Biochemist: The target is a nuclear transport factor 2 family protein from Actinomycetota.

Target sequence: MADAPDLTDPTELVRTVQWLRDKALIEALPQRYAHGLDTRQFDKARAVFRDDCTVKGSLVEAPIDPYWEKLTPGVQAYQATMHFMGNQCCEVEPGADTGYVETYAVAYHMEEQDSGRADLVMGVRYCDDVARDGDGWLIVKRTAIPVWVRGPLPREP

Starting minibinder sequence: MSDEELRKKAERVNRGILKEKGINFEVVISELVLRLVRRYADAKGDYSDETLKEYLEVLFERIGNI

In silico complex, binder last:
Amino acid sequence: MADAPDLTDPTELVRTVQWLRDKALIEALPQRYAHGLDTRQFDKARAVFRDDCTVKGSLVEAPIDPYWEKLTPGVQAYQATMHFMGNQCCEVEPGADTGYVETYAVAYHMEEQDSGRADLVMGVRYCDDVARDGDGWLIVKRTAIPVWVRGPLPREP
Amino acid sequence: MSDEELRKKAERVNRGILKEKGINFEVVISELVLRLVRRYADAKGDYSDETLKEYLEVLFERIGNI
């Protein structure tokens, strides 16, 4: 929390523009993740995570690479997926090398039409710690908080 | 059974499932998973390890990758 910058001061203007660029790049990380998964460009989706990233999900916590090896076949098995990402809250200070972005998601996992299998839809909050990497940013810790689910889960015997 | 007791039981059962699958990950039971497990066990009238395992295996298959 800081006073508004004096944008008539060239130094403060540059710092503000850099801050706005950093914020945009950070907010893009969850978006690139979703687009990569949904277009089956798994290498593009993987690229938003730093190699030492940890992921905490609904049932496990693991380093990114072993987690990724389980994730991608699961996503691939659906006829289609669509991760609708939004309602982002991004926290980064001007000049900082670390930040945080929280993103709401509705993740659609569609089965083959007429397969007899039901689709799976999840509401998730992606809570991502991020760090600067060269001219860009990477996710270094992801906590995926499942909020709700719709689909073929047993509810009763 | 309290939420704390159910979470501990679910974590223990979940750890067993991971071991059977040869998966060396840390165990997590999210709040959503806890509610789903409780709903299933309540409907079945049974909080045995066998009941929890039955449901947790389904959850692993369906949402284990998030």

All structures and binding effects discussed here are predicted by computation, not measured.

What happens with Tyr55→Ala in the binder?

Structural biologist: Tyr55, in helix 3, rests against target Pro154 and hydrogen-bonds to its backbone. The variant scores far below the starting design, which remains our template, the best design so far. Alanine only grazes target Leu153, and binder Val58 and Arg62 lose contacts with the target's C-terminal tail. In this template, the tyrosine seems to help hold that tail in place.

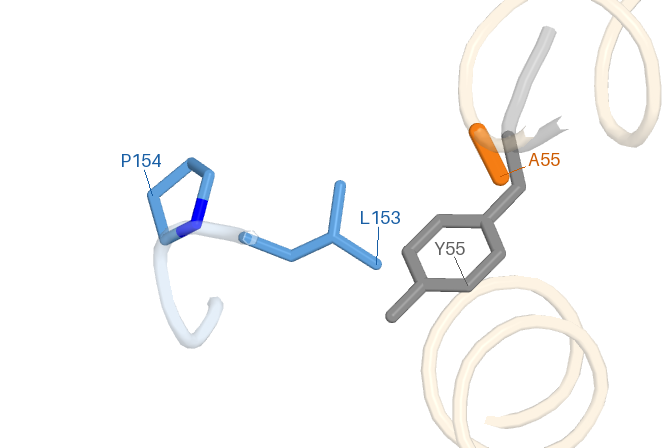
Tyr55→Ala near target Leu153 and Pro154, with the old side chain gray, the new one orange and target residues blue. In every panel, a dashed line is a polar contact in that particular model; some don't hold up in repeat predictions, and the text doesn't count them.

Biochemist: What about Ser30→Asp?

Structural biologist: Ser30, in the loop before helix 2, makes a backbone hydrogen bond with target Ser58 and touches target Pro146. The replacement is predicted to impair binding severely. The model finds no reliable placement for the binder, perhaps because a larger, charged group cannot fit so close to the target backbone.

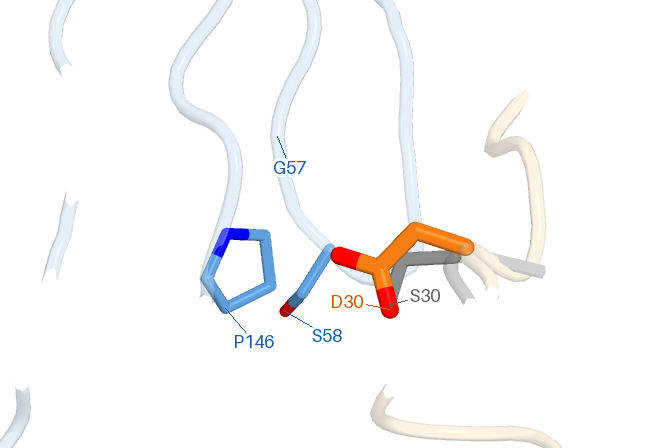
Ser30→Asp laid onto the template's pose, beside target Ser58 and Pro146.

Biochemist: And Val28→Met, in the same loop?

Structural biologist: Val28 lies against target Lys56, Leu59, Val60 and Glu61, pairing its backbone with that leucine's. By the model, this variant is much less likely to bind. Methionine keeps the pairing but loses target Glu61, and binder Asn65 parts from target Lys70. A compact, beta-branched residue may support this stretch of backbone better.

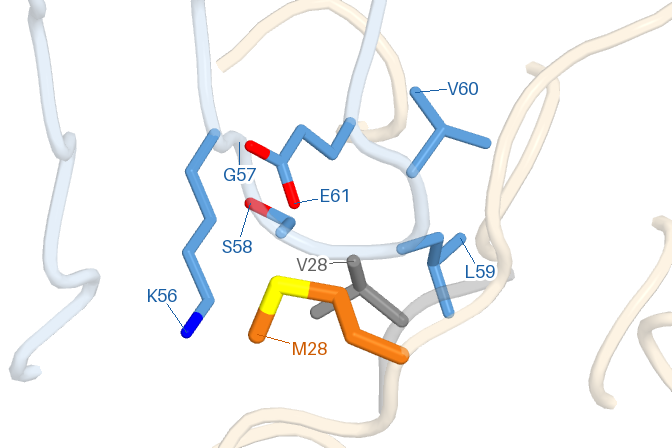
Val28→Met beside target Lys56, Leu59, Val60 and Glu61.

Biochemist: How does Val28→Thr compare?

Structural biologist: It replaces the same valine against target Lys56 and Leu59 through Glu61, and scores about level with the template, so valine stays. Threonine also loses target Glu61, so that loss alone hardly explains methionine's result. Since threonine is polar but shaped like valine, I infer that shape matters most here.

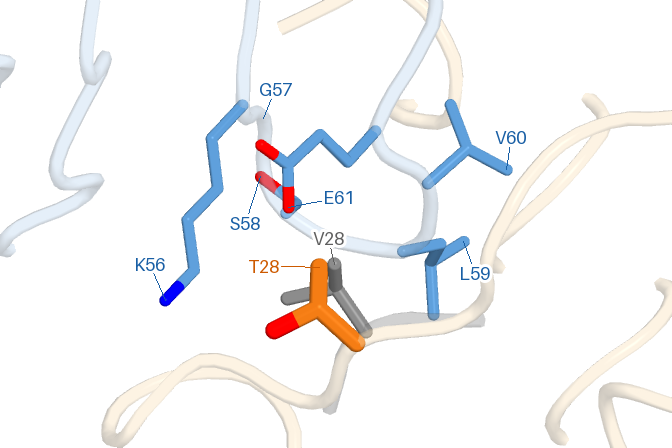
Val28→Thr beside target Lys56, Leu59, Val60 and Glu61.

Biochemist: What does Leu18→Met do?

Structural biologist: Leu18 reaches from helix 1 to target Val60. Methionine scores far below it, and no dependable complex emerges. Both are hydrophobic, but leucine's branched tip may brace the helix against the target in a way a flexible chain cannot.

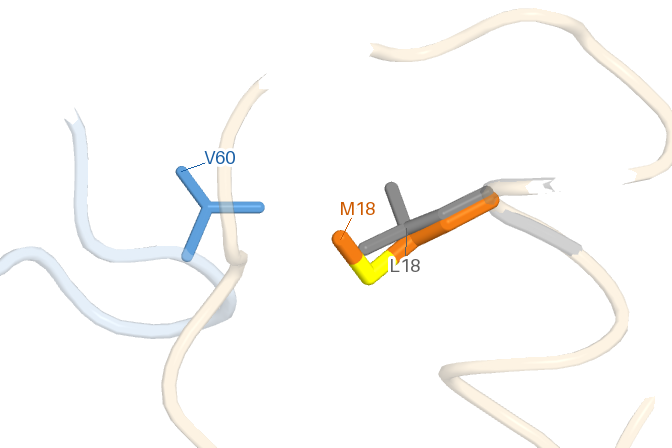
Leu18→Met laid onto the template's pose, beside target Val60.

Biochemist: What comes of Ile29→Leu + Leu32→Ile?

Structural biologist: Loop residue Ile29 just brushes target Ser58 and Leu59, while Leu32, in helix 2, lies along the target strand from Pro146 to Val149. Together the replacements are predicted to impair binding greatly, leaving the binder's position uncertain. Moving a branch point changes packing, and isoleucine suits helices less well, but either replacement could be responsible.

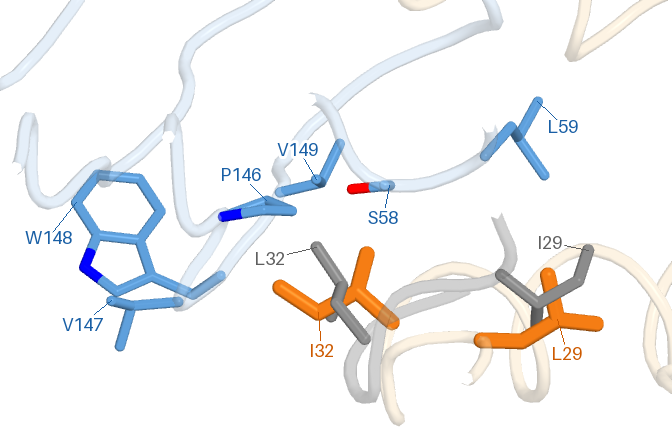
Ile29→Leu + Leu32→Ile near target Ser58, Leu59 and Pro146 through Val149.

Biochemist: And Leu36→Val + Arg39→Phe?

Structural biologist: Both are in helix 2. Leu36 lightly touches target Val149 and Leu153, and Arg39 sits near the like charge of target Arg155. The pair scores below the template. Phenylalanine meets target Pro154 and Pro157, but valine makes no lasting contact, and binder Asn65 loses its hydrogen bonds to the target. Those losses may outweigh any relief from repulsion, though I cannot separate the replacements.

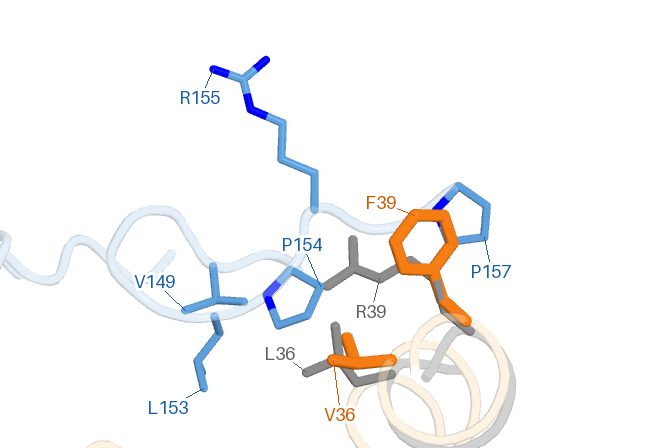
Leu36→Val + Arg39→Phe near target Val149, Leu153, Pro154, Arg155 and Pro157.

Biochemist: What about Ile66→Met, at the binder's C-terminus?

Structural biologist: Ile66 leans on target Met122. Predicted binding is essentially unchanged, and isoleucine stays. Methionine adds target His109 and Leu120 and bonds through its backbone to target Ser58, while binder Asn65 loses a hydrogen bond to target Lys70. Extra contacts need not add up to a gain.

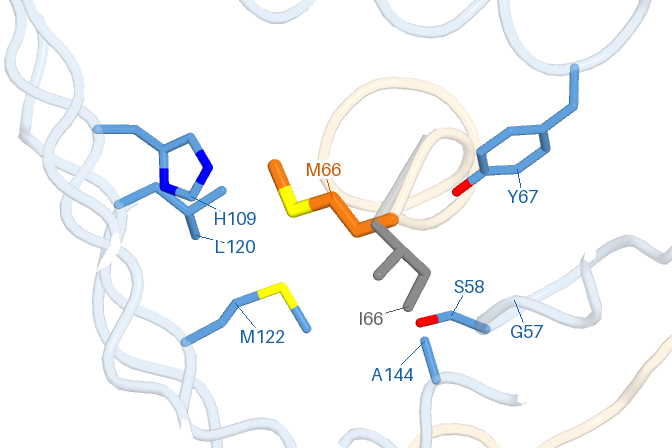
Ile66→Met among target Ser58, His109, Leu120 and Met122.

Biochemist: How does Leu56→Met fare?

Structural biologist: Leu56, in helix 3, makes only glancing contact with target Leu59. This replacement is predicted to improve binding, and the variant becomes the template. Methionine touches that leucine just as lightly, so the contacts don't explain the gain.

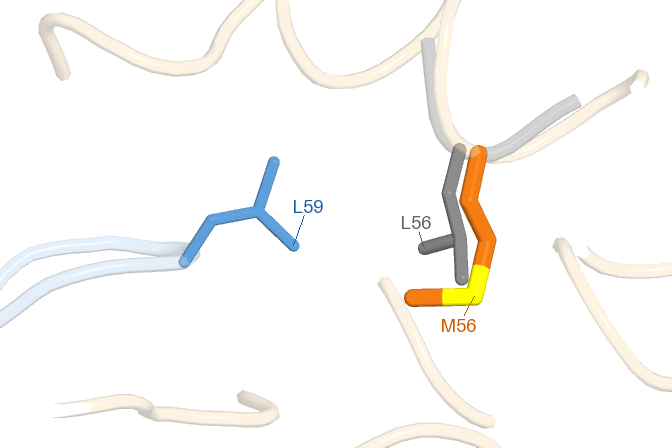
Leu56→Met beside target Leu59.

Biochemist: And Asn65→Phe?

Structural biologist: Asn65, in the binder's terminal loop, touches target Leu71 and hydrogen-bonds through its backbone to target Tyr67. The variant scores far above the template and takes its place, with Met56 retained. The ring settles against target Val60, Tyr67 and Lys70, and binder Phe60 now reaches that valine too, although binder Ile63 loses a hydrogen bond. An aromatic side chain probably covers this largely nonpolar patch better than a small amide.

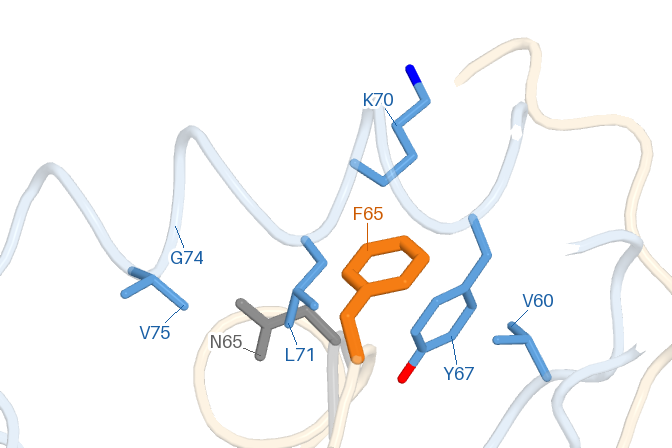
Asn65→Phe among target Val60, Tyr67, Lys70 and Leu71.

Biochemist: What does Tyr55→Ala do on this template?

Structural biologist: Here Tyr55 touches target Pro154 without the earlier hydrogen bond. By the model, the variant is about as likely to bind as the template, and it isn't adopted. Alanine still meets that proline, and binder Leu59 shifts onto it from target Leu153. The tyrosine apparently matters less now, a reminder that a replacement's cost depends on the surrounding design.

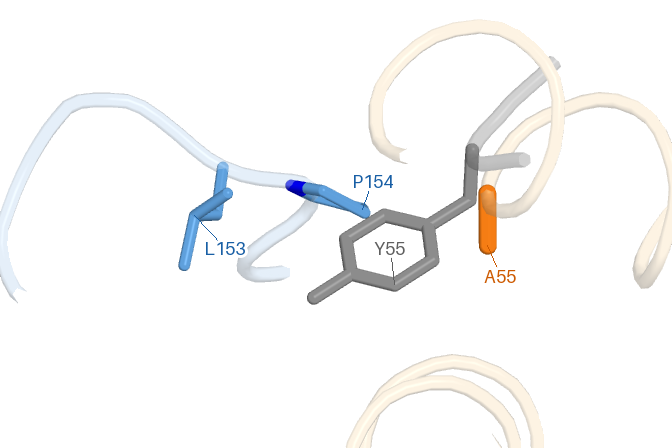
Tyr55→Ala near target Leu153 and Pro154.

Biochemist: What about Phe25→Glu?

Structural biologist: Phe25, in the loop after helix 1, spreads over target Val60, Ala62, Pro66, Tyr67 and Lys70. The variant scores about the same, so the template stands. Glutamate keeps only target Ala62, and binder Leu18 loses target Val60. The contacts don't explain why shedding so much packing costs so little.

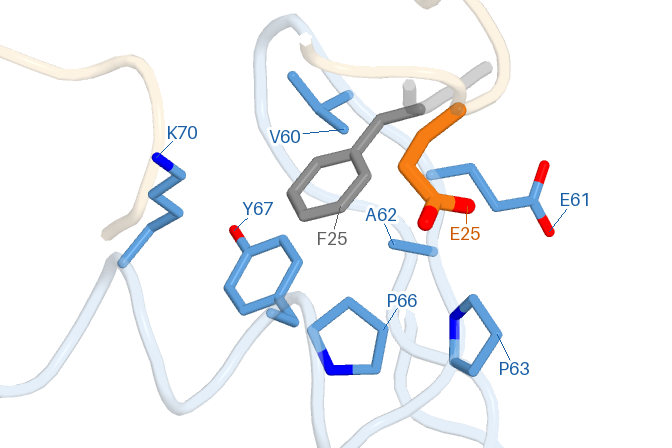
Phe25→Glu near target Val60, Ala62, Pro66, Tyr67 and Lys70.

Biochemist: And Asp42→Glu + Ala43→Ser?

Structural biologist: In helix 2, Asp42 has no consistent target partner, and Ala43 touches target Glu156. Predicted binding hardly moves, and neither replacement is kept. Neither new residue holds a target contact, and binder Lys44 loses target Pro157, while binder Arg62 gains target Ala118 and Leu120. This end of the helix looks peripheral.

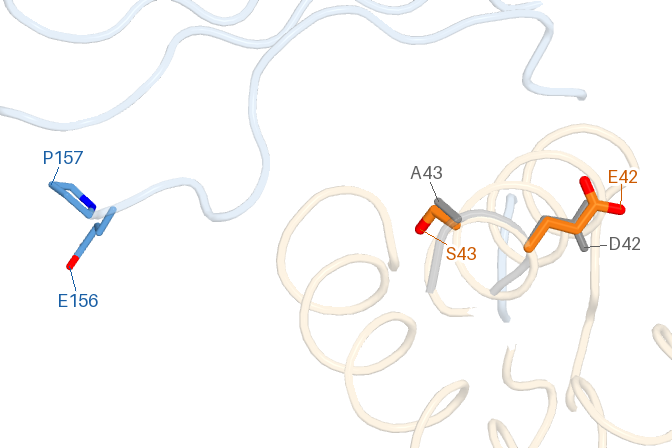
Asp42→Glu + Ala43→Ser near target Glu156 and Pro157.

Biochemist: What happens with Leu59→Lys in the binder?

Structural biologist: This helix 3 leucine sits against target Leu153. With lysine, the model makes the design much less likely to bind. The new side chain merely skims target Leu59 and Val149, and binder Ser30, Phe60 and Arg62 lose contacts. A charge is probably hard to accommodate among these nonpolar neighbors.

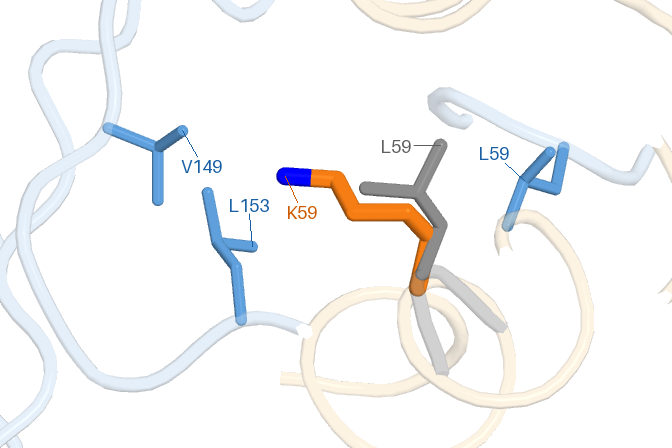
Binder Leu59→Lys near target Leu59, Val149 and Leu153.

Biochemist: How about Lys44→Gln?

Structural biologist: Lys44, in helix 2, touches the target's terminal Pro157. The variant scores on a par with the template, which is retained. Glutamine makes the same contact, suggesting that the positive charge is dispensable.

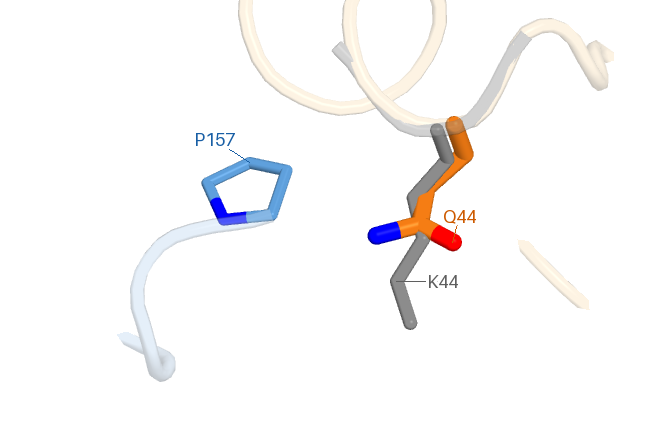
Lys44→Gln beside target Pro157.

Biochemist: What comes of Tyr55→Ala + Gly64→Ala?

Structural biologist: Tyr55 rests on target Pro154, while Gly64, just past helix 3, scarcely reaches target Leu59 and Val60. The pair is predicted to improve binding, and both enter the template. Ala55 keeps the proline contact, and Ala64 fits against target Leu59. Tyr55→Ala alone was neutral on the same template, so the added methyl at position 64 probably supplies the gain, though it may depend on its partner.

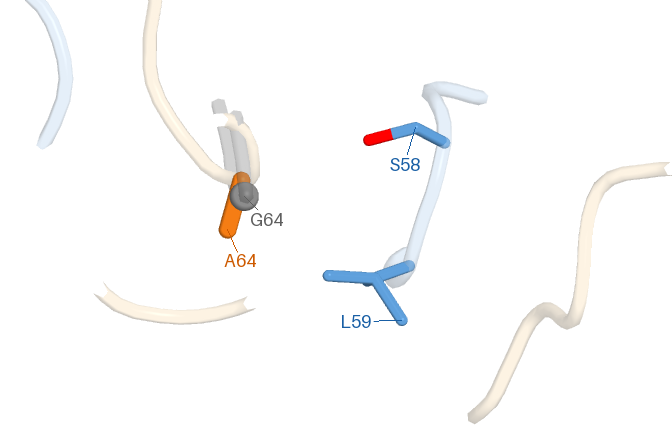
Gly64→Ala beside target Ser58 and Leu59.

Biochemist: And Arg39→Gln?

Structural biologist: In this template, Arg39 of helix 2 only grazes target Pro154. Glutamine scores far below it, and the model cannot place the binder with confidence. So faint a contact doesn't explain that. Arginine might support the binder's own fold or charge balance, but that is conjecture.

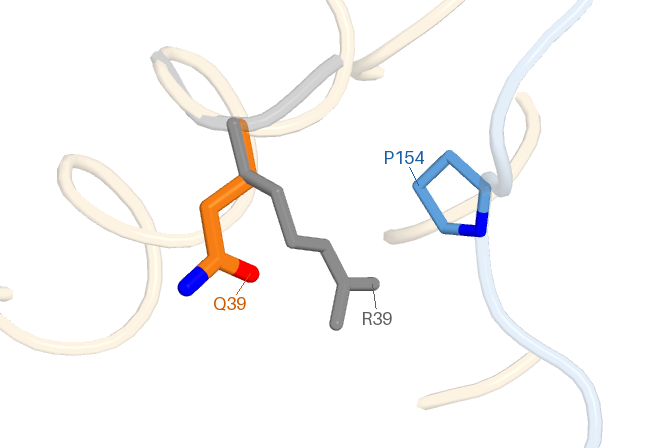
Arg39→Gln laid onto the template's pose, near target Pro154.

Biochemist: What does Phe25→Trp do?

Structural biologist: Phe25 still covers target Val60, Ala62, Pro66, Tyr67 and Lys70. By the model, the variant is less likely to bind. Tryptophan loses target Tyr67, its binder neighbors Ile23 and Glu26 lose packing, and the binder's C-terminal contacts rearrange. Since glutamate was tolerated, excess bulk seems the likelier problem than any strict need for phenylalanine.

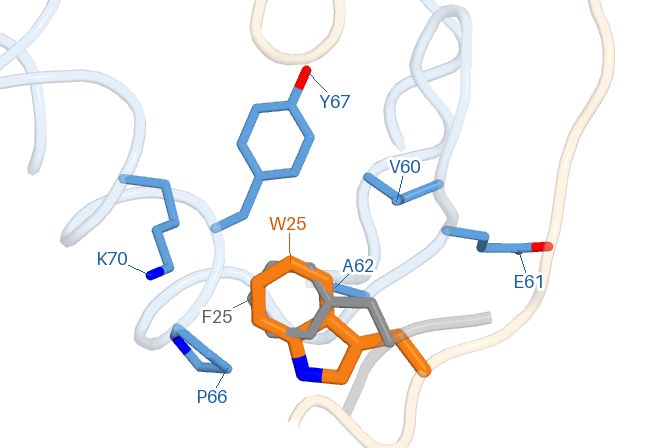
Phe25→Trp near target Val60, Ala62, Pro66, Tyr67 and Lys70.

Biochemist: And Leu59→Arg in the binder?

Structural biologist: That leucine now lies against target Pro154. Arginine is predicted to impair binding sharply, and no trustworthy arrangement of the complex appears. As with lysine, a long, positively charged side chain seems ill suited to this nonpolar site.

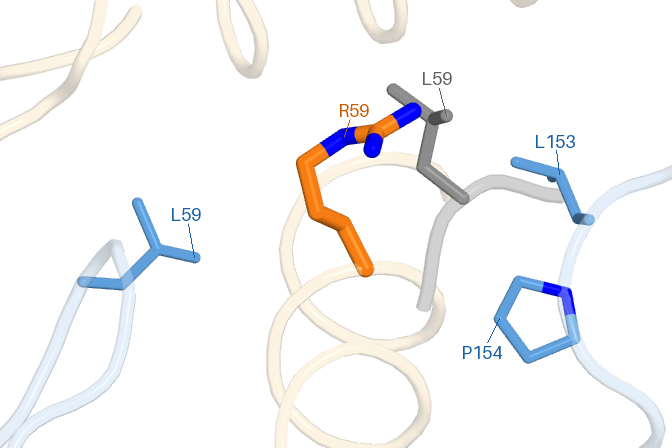
Binder Leu59→Arg near target Leu59, Leu153 and Pro154.

Biochemist: Which design comes out best overall?

Structural biologist: The one carrying Tyr55→Ala + Leu56→Met + Gly64→Ala + Asn65→Phe. It scores far above the start, and its interface is predicted with confidence.

Final sequence: MSDEELRKKAERVNRGILKEKGINFEVVISELVLRLVRRYADAKGDYSDETLKEAMEVLFERIAFI

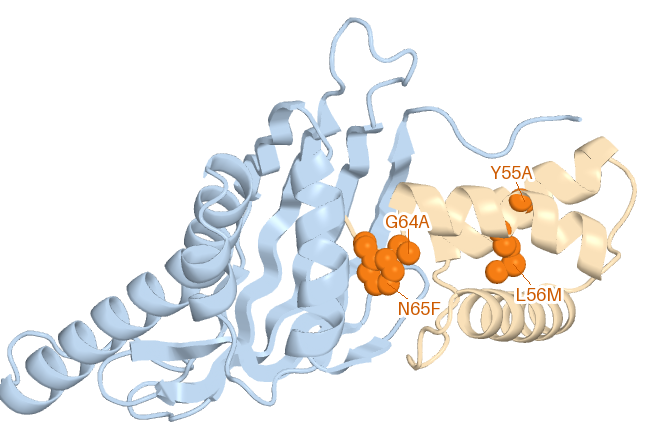
The final complex, with the target pale blue, the binder pale orange and side chains that differ from the start as orange spheres.

Biochemist: So what does this target want from a binder?

Structural biologist: The predictions favor backbone pairing along target Ser58 to Glu61, surrounded by close nonpolar packing. Binder Glu26, Val28 and Ser30 supply the pairing, with valine or threonine suiting position 28 and a small serine suiting 30. Around them, binder Leu18 covers target Val60, binder Ala64 meets target Leu59, and an aromatic ring at 65, the largest single gain, spans target Val60, Tyr67 and Lys70.

Further along, binder Leu32 lies on the target strand from Pro146 to Val149, and a hydrophobic residue at binder position 59 meets the target's tail. The model also prefers binder Met56 and Arg39, for reasons the contacts don't reveal. Binder positions 42 to 44 accept mild changes, while 55 accepts alanine only in the later templates.

The predictions argue against positive charge at binder position 59, aspartate at 30, methionine at 18 or 28, and tryptophan at 25. They favor side chains that cover the target's nonpolar patches without crowding the paired backbone.